# Interface changes in a minibinder against a NusG-like protein

The target was a NusG-like N-terminal domain-containing protein from a Psychroflexus species.

Target sequence: MKKILNLKVFWYALHTNSRAEKQVHERLQKQGYESFLPLMTTIKQWSDRKKKVVAPLISSFVFLQATPKDLLAVVKTQGVVGVFKAFRQTRHCSRR

Starting binder sequence: DEEETVREMALFFKDAMKKDGLIPRNARELGMSEEEVFKLFAKTIKKMLRKMFGGSDEEIEEKFRLFLKFMQ

The predicted pose of the binder on its target:
Amino acid sequence: MKKILNLKVFWYALHTNSRAEKQVHERLQKQGYESFLPLMTTIKQWSDRKKKVVAPLISSFVFLQATPKDLLAVVKTQGVVGVFKAFRQTRHCSRR
Amino acid sequence: DEEETVREMALFFKDAMKKDGLIPRNARELGMSEEEVFKLFAKTIKKMLRKMFGGSDEEIEEKFRLFLKFMQ
């Protein structure tokens, strides 16, 4: 019973190298983790035309849904500096 | 306790956005109205809230309103 918390899923903010947010996000997804990179898709005026620009809402961070046990492997992912914060009120994804 | 988590997330975003100077807060730098910038921000945050908490659209709207309150 006491080790069930190590199997419980949480959301984490992972600190990444600057400008590596997208690559870390993709690497985590390829490893089978549920990750989220908040992006802001905006339109930038570029001289006489508009250009779509996509950038991380927050530099150097990617969100990860994982168990605490998973963090041992996650922090070894290229571009991951470490775990910055855990958010307590997380729930399992209900997709089937 | 969900309200506390929303507060923690909002404060995290507030500090992170100010510290790194990331994502223009001024719509004029993007060639967009302030309303357009806010709509895109809201969409992104609500997507995050849905992934983290789940729930009905009404619950997500309430959490987003709370998120904005704590961003102040």
């Amino acid at each position: 019973m006491k080790k069930i918390l190590n199997l419980k899923v949480f959301w984490y903010a992972l600190h990444t190298n600057s400008r590596a947010e997208k690559q870390v996000h993709e690497r985590l997804q390829k490893q089978g983790y549920e990750s989220f990179l908040p992006l802001m898709t905006t339109i930038k005026q570029w001289s006489d035309r508009k250009k779509k620009v996509v950038a991380p809402l927050i530099s150097s961070f990617v969100f990860l849904q994982a168990t605490p046990k998973d963090l041992l492997a996650v922090v070894k992912t290229q571009g991951v500096v470490g775990v910055f914060k855990a958010f307590r009120q997380t729930r399992h994804c209900s997709r089937r | 306790d969900e309200e506390e988590t929303v507060r923690e997330m909002a404060l995290f975003f507030k500090d992170a956005m100010k510290k790194d100077g990331l994502i223009p807060r001024n719509a004029r730098e993007l060639g967009m109205s302030e309303e357009e910038v806010f709509k895109l921000f809201a969409k992104t945050i609500k997507k995050m809230l849905r992934k983290m908490f789940g729930g009905s659209d009404e619950e997500i709207e309430e959490k987003f309103r709370l998120f904005l309150k704590f961003m102040q």

All structures and outcomes reported here are a structural model's predictions, plausible but untested by experiment.

## L30→N and F41→Q

In the starting binder, L30 on helix 2 rested against target T42, and F41 on helix 3 against target L57. The first candidate made both polar, with L30→N and F41→Q. It was favored by the calculation and became the baseline.

N30 now touched target K44, Q41 touched target M40, and binder D20 gained a hydrogen bond to the backbone of target S59. Asparagine may have suited the partly polar target strand better than leucine, although neither change was tested alone.

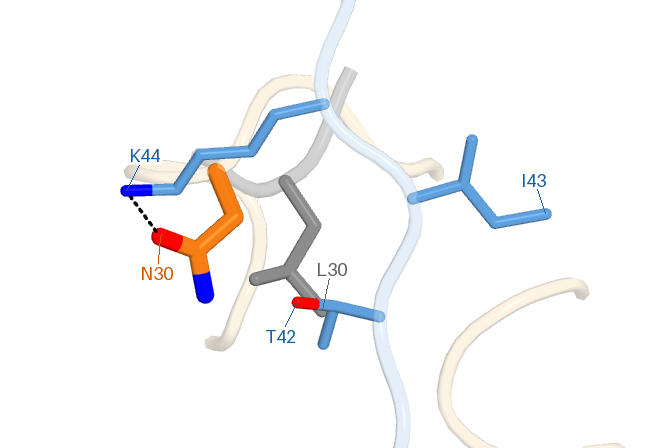
L30→N beside target T42, I43 and K44, with the old side chain in gray, the new one in orange and target residues in blue. These views use one predicted model apiece and draw its polar contacts as dashes; the text counts only contacts that most of the models share.

## E4→F and T44→R

E4→F altered a helix 1 residue with no stable target contact. T44→R replaced a helix 3 threonine that lay against target P38 and hydrogen-bonded to the backbone of target L39. The pair was predicted to be strongly deleterious and was discarded.

F4 reached target R88, while R44 kept the backbone bond but left target P38. Binder E8 gained a salt bridge to target K85, but binder D20 lost its hydrogen bond and binder I23 separated from target M40. A long, charged side chain probably fitted poorly beside the nonpolar proline.

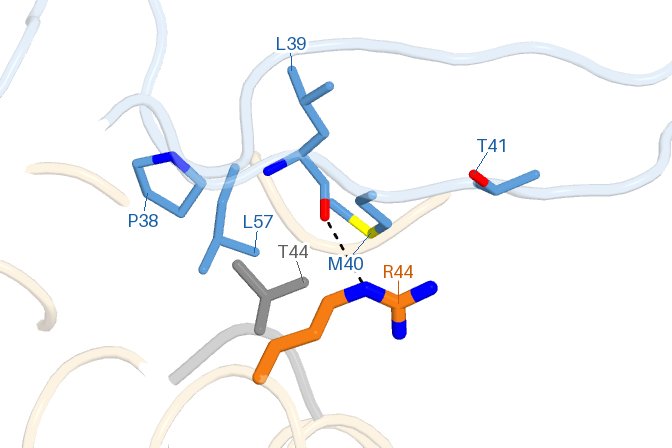
T44→R near target P38, L39 and M40.

## F12→Q and I45→A

Binder F12, on helix 1, sat among target A13, I58, F61, F63, F84 and F87, whereas I45 on helix 3 only grazed target L57. The candidate carrying F12→Q and I45→A came out far behind in the prediction, and the baseline stood.

The binder could no longer be placed reliably on the target. Removing a phenyl ring from an aromatic pocket was the likeliest cause, though the alanine may also have loosened the binder's own core.

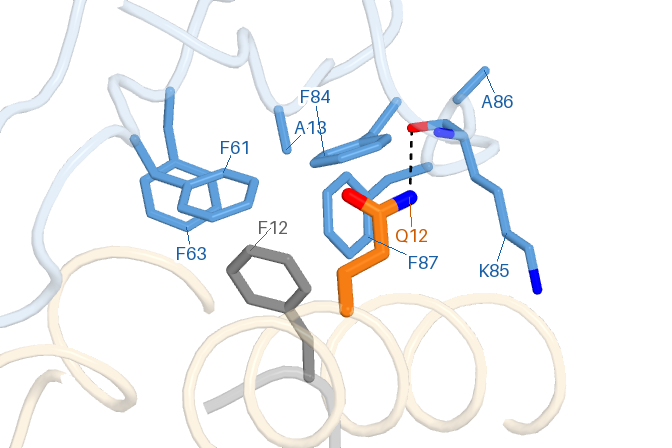
F12→Q among target A13, F61, F63, F84 and F87.

## L40→R and Q41→F

On binder helix 3, L40 made marginal contact with target T41, and Q41 lay against target M40. L40→R was combined with Q41→F, a return to the starting residue. This candidate was predicted to be beneficial, and both changes were carried forward.

R40 lay along target M40 and T41, despite the nearby positive charge of target K52, and F41 again met target L57. Both the arginine's long aliphatic stem and the restored ring plausibly improved packing. The reversal also suggested that Q41 had not driven the earlier gain.

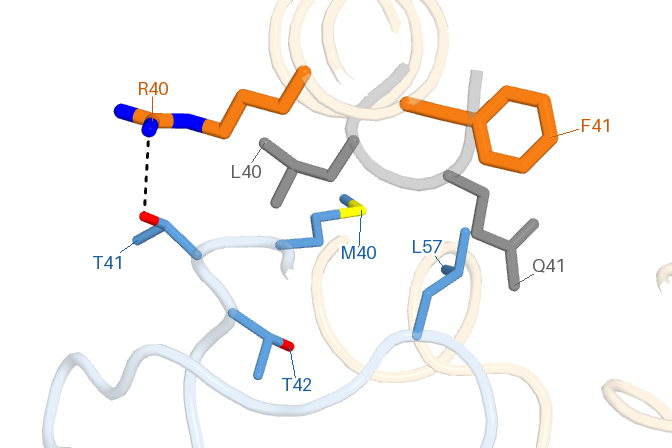
L40→R and Q41→F with target M40, T41, T42 and L57.

## E8→R and F13→L

Binder E8 touched target F87 and formed a salt bridge with target R88, while binder F13 contacted target P38, L57, I58 and F63. Together, the helix 1 changes E8→R and F13→L were predicted to be neutral, and they were not kept.

R8 stayed on target F87 and hydrogen-bonded to the backbone of target A86, close to the like charge of target K85. L13 retained only target I58. The new bond may have offset the losses, or the lost contacts may have contributed little.

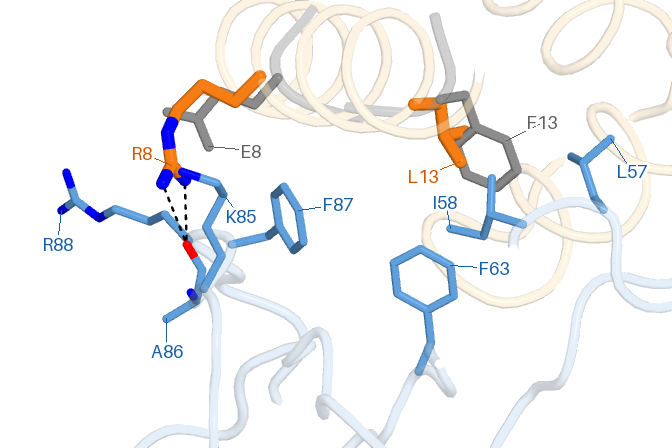
E8→R and F13→L with target L57, I58, F63 and K85 through R88.

## T44→I and F53→L

T44→I removed the hydroxyl from a residue that touched target P38 and bonded to the backbone of target L39. F53→L replaced a helix 3 ring that skimmed target T90. The candidate came out level with the baseline, which was retained.

I44 exchanged the hydrogen bond for nonpolar contact with target P38 and M40, apparently an even trade. L53 had no lasting target contact, and binder M9 moved off target F63.

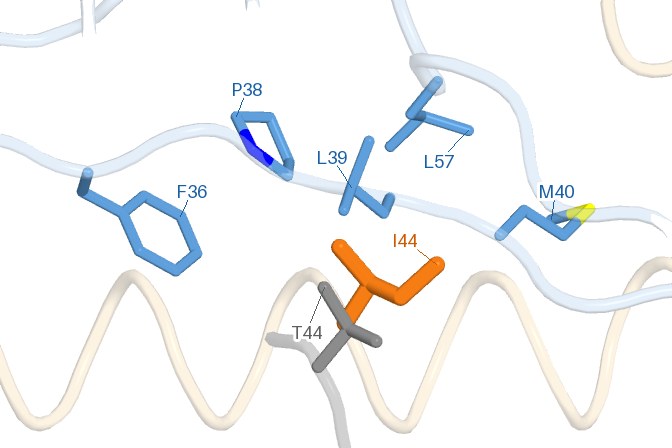
T44→I beside target P38, L39 and M40.

## N30→Y and M52→K

In the baseline, binder N30 touched target I43 and bonded to its backbone, and also made a backbone hydrogen bond with target K50. M52 on helix 3 rested on target W11. The combination of N30→Y and M52→K was heavily disfavored by the calculation and was dropped.

No reliable arrangement of the complex emerged. Tyrosine may have been too bulky for the strand edge, and lysine would have brought charge to an aromatic surface. Either could have accounted for the result.

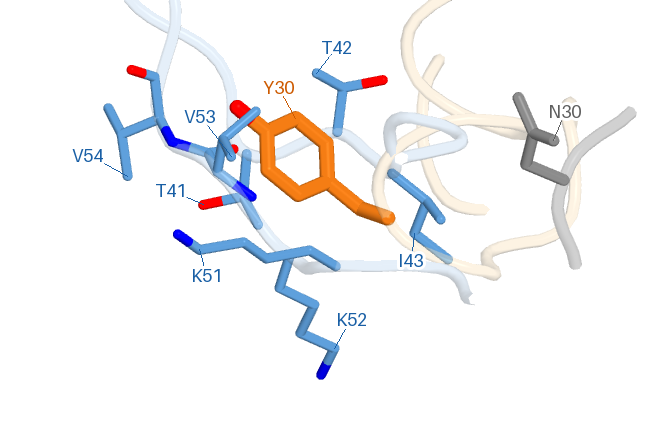
N30→Y, superimposed on the earlier design's pose, near target T41, T42, I43 and K52.

## D1→T and T44→K

D1→T changed the binder's first residue, which had no consistent partner, and T44→K changed the threonine facing target P38 and L39. In the prediction, this candidate fell far behind the baseline and was set aside.

T1 merely brushed target T90. Binder K44 bonded to the backbone of target L39 but lost target P38, as arginine had. Binder M9 and R40 also lost target F63 and M40, respectively. Since isoleucine had been tolerated, compact packing at position 44 appeared to matter more than the hydrogen bond.

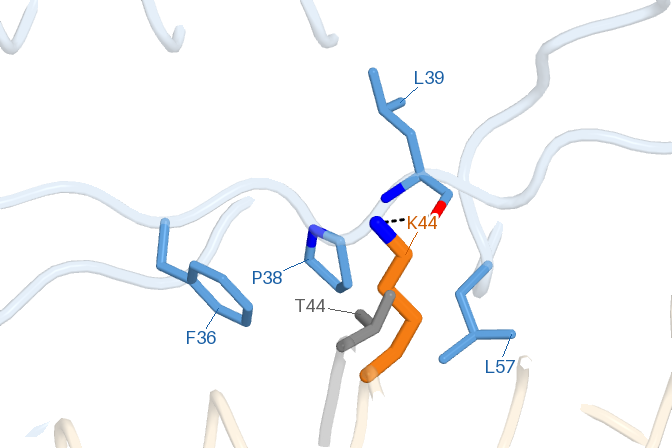
T44→K near target F36, P38, L39 and L57.

## E8→Q and M52→Q

Binder E8 contacted target F87 and paired with target R88, and binder M52 lay on target W11. Introducing E8→Q and M52→Q was predicted to be severely deleterious, so the baseline was unchanged.

The model found no dependable pose. Position 8 had already accepted a charge reversal, whereas both candidates with a polar residue at 52 had fared very poorly. This pointed, without isolating the change, to a need for hydrophobic cover on target W11.

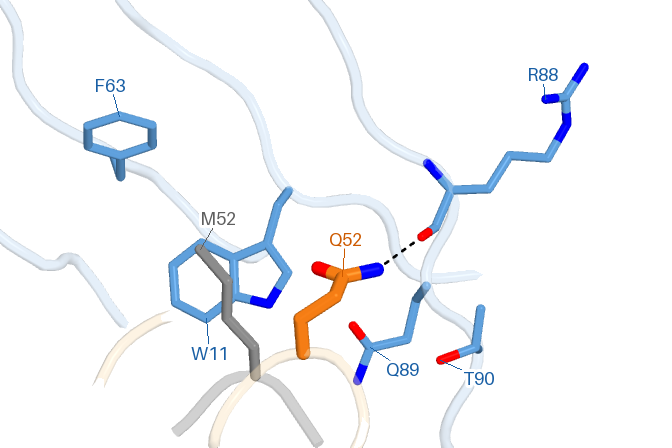
M52→Q with target W11, F63 and Q89.

## D20→N and F41→Y

Binder D20, in the loop after helix 1, touched target S59, and binder F41 touched target L57. The candidate with D20→N and F41→Y was disfavored by the calculation and was not adopted.

N20 only grazed target S59 and F61, while Y41 remained on target L57. Binder T44 also reached target L57, and binder E8 lost its salt bridge. The cost may have come from the looser loop contact or from placing a hydroxyl in hydrophobic surroundings.

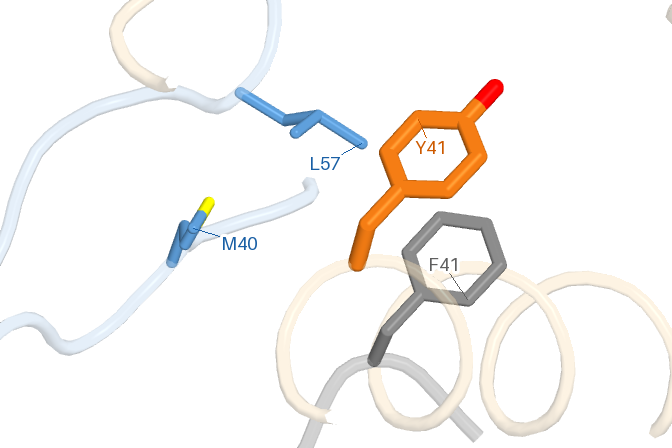
F41→Y beside target M40 and L57.

## E8→D and I23→F

E8→D shortened the side chain that met target F87 and R88, and I23→F enlarged a helix 2 residue lying against target T42 and L57. The calculation neither favored nor disfavored the pair, leaving the baseline in place.

D8 kept target F87 without the salt bridge, again suggesting that this charge pair was dispensable. F23 kept target T42 and exchanged target L57 for M40, one hydrophobic partner for another. Binder E2 picked up target T90.

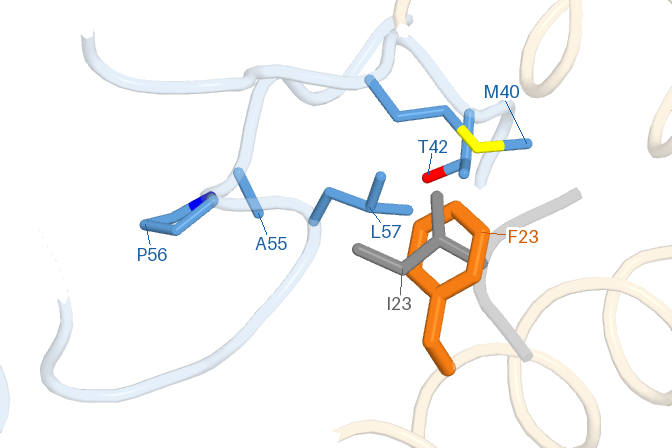
I23→F near target M40, T42 and L57.

## R40→E and T44→V

Binder R40 lay along target M40 and T41 near target K52, and binder T44 engaged target P38 and L39. With R40→E and T44→V, the predicted effect was neutral, and neither change was retained.

E40 removed the like-charge pairing but touched only target M40, so a positive charge seemed unnecessary there. V44 gave up the hydrogen bond and contacted target P38, M40 and L57, reinforcing the inference that position 44 suited a compact, β-branched residue.

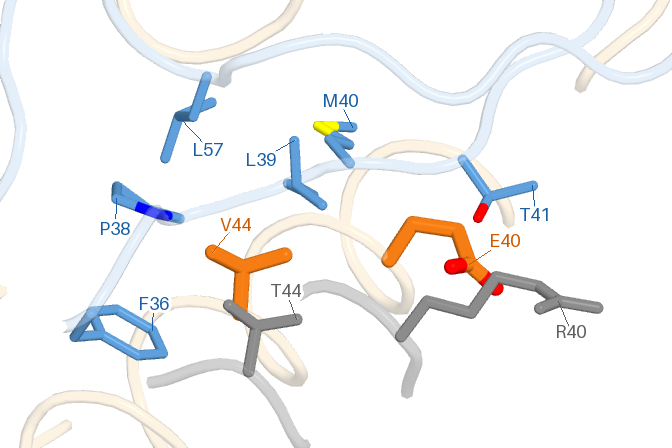
T44→V and R40→E with target P38, M40, T41 and L57.

## T5→S and V37→W

Binder T5 on helix 1 hydrogen-bonded to the backbone of target R88 and rested against target R88 and T90. V37 on helix 3 touched target M40. The candidate combining T5→S and V37→W came out behind in the prediction and was discarded.

S5 lost the bond and only skimmed target R88 and Q89. W37 stayed on target M40, but binder I23 lost target L57. Threonine's methyl group may have helped orient its hydroxyl, or the large indole may have displaced its neighbors.

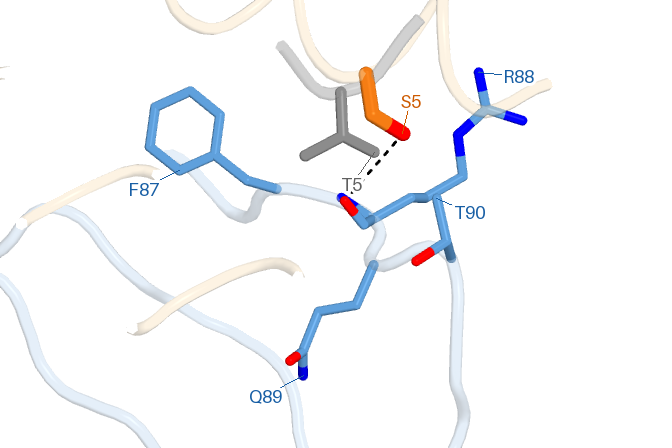
T5→S beside target F87, R88, Q89 and T90.

## I23→A and E62→R

I23→A trimmed the side chain touching target T42 and L57, and E62→R reversed a charge on helix 4 that had no stable target contact. This candidate came out ahead in the prediction and became the baseline.

A23 stayed against target T42 and formed a backbone hydrogen bond with it. Binder M17 gained target I58, while binder E8 lost its salt bridge. The smaller residue probably let helix 2 approach the target strand. R62 still had no steady partner on the target, although an effect within the binder could not be excluded.

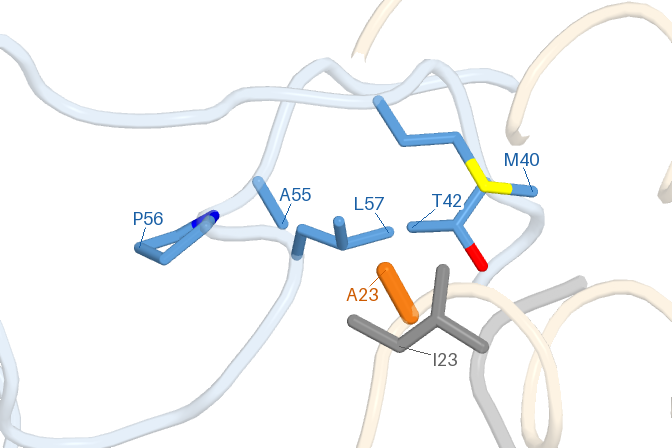
I23→A near target M40, T42 and L57.

## V37→I and F53→L

In the new baseline, binder V37 and F53 made only glancing contact with target M40 and T90, respectively. V37→I with F53→L was predicted to be neutral and was not carried forward.

Binder I37 and A23 both settled against target M40. L53 had no persistent contact, and binder M9 again lost target F63. A second neutral result involving F53→L suggested that the ring added little to the interface.

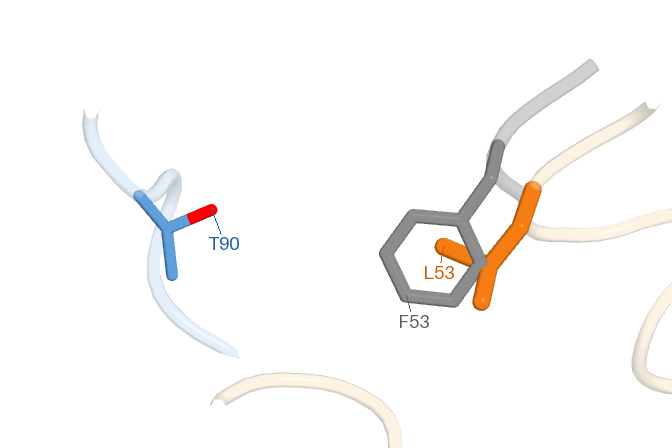
F53→L with target T90.

## E4→L and A23→R

Binder E4 now lay against target R88, and binder A23 held target T42 through packing and a backbone hydrogen bond. The changes E4→L and A23→R were predicted to be deleterious together, and the baseline was kept.

L4 made only slight contact with target R88, and R23 had no stable target contact. Binder M17 lost target I58 and binder N30 lost its packing against target I43, although binder D20 regained its bond to the backbone of target S59. Arginine probably disrupted the close approach that alanine had allowed.

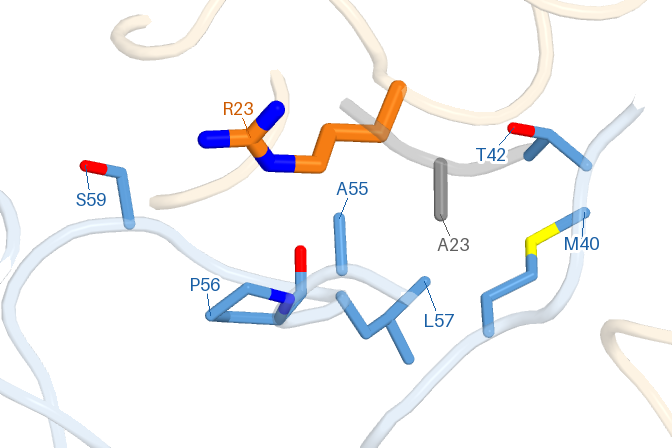
A23→R near target M40, T42, L57 and S59.

## Final design and target preferences

The best design carried I23→A, L30→N, L40→R and E62→R. It came out far ahead of the starting binder in the prediction, and its interface was modelled with confidence.

Final binder sequence: DEEETVREMALFFKDAMKKDGLAPRNARENGMSEEEVFKRFAKTIKKMLRKMFGGSDEEIERKFRLFLKFMQ

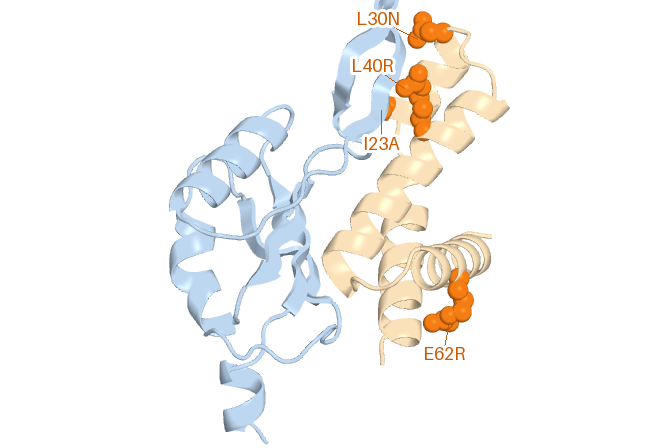
The final complex, with the target in pale blue, the binder in pale orange and side chains that differ from the start as orange spheres.

Because changes came in pairs, the preferences at single positions remained inferences. The predictions favored a hydrophobic center, with binder F12 in the pocket around target F61, F63, F84 and F87, flanked by binder M9, F13, A16 and M17. On helix 3, they favored nonpolar M52 over target W11 and a compact threonine, valine or isoleucine at 44 against target P38. Binder F41 covered target L57, while binder K47, M48 and K51, which were never varied, covered target F36, with the last also forming a salt bridge to target E34.

Along the target strand from M40 to I43, the calculation favored close approach and hydrogen bonding, with a small alanine at binder position 23, asparagine at 30 and a long side chain at 40. It also favored keeping binder T5, bonded to the backbone of target R88. Binder positions 8 and 53 appeared more tolerant.

The changes most clearly to avoid, according to the predictions, were polar residues at binder positions 12 and 52 and long, positively charged residues at 44. Tyrosine at 30 or 41, arginine at 23, asparagine at 20, serine at 5 and tryptophan at 37 also occurred in disfavored candidates, though their individual roles were less certain.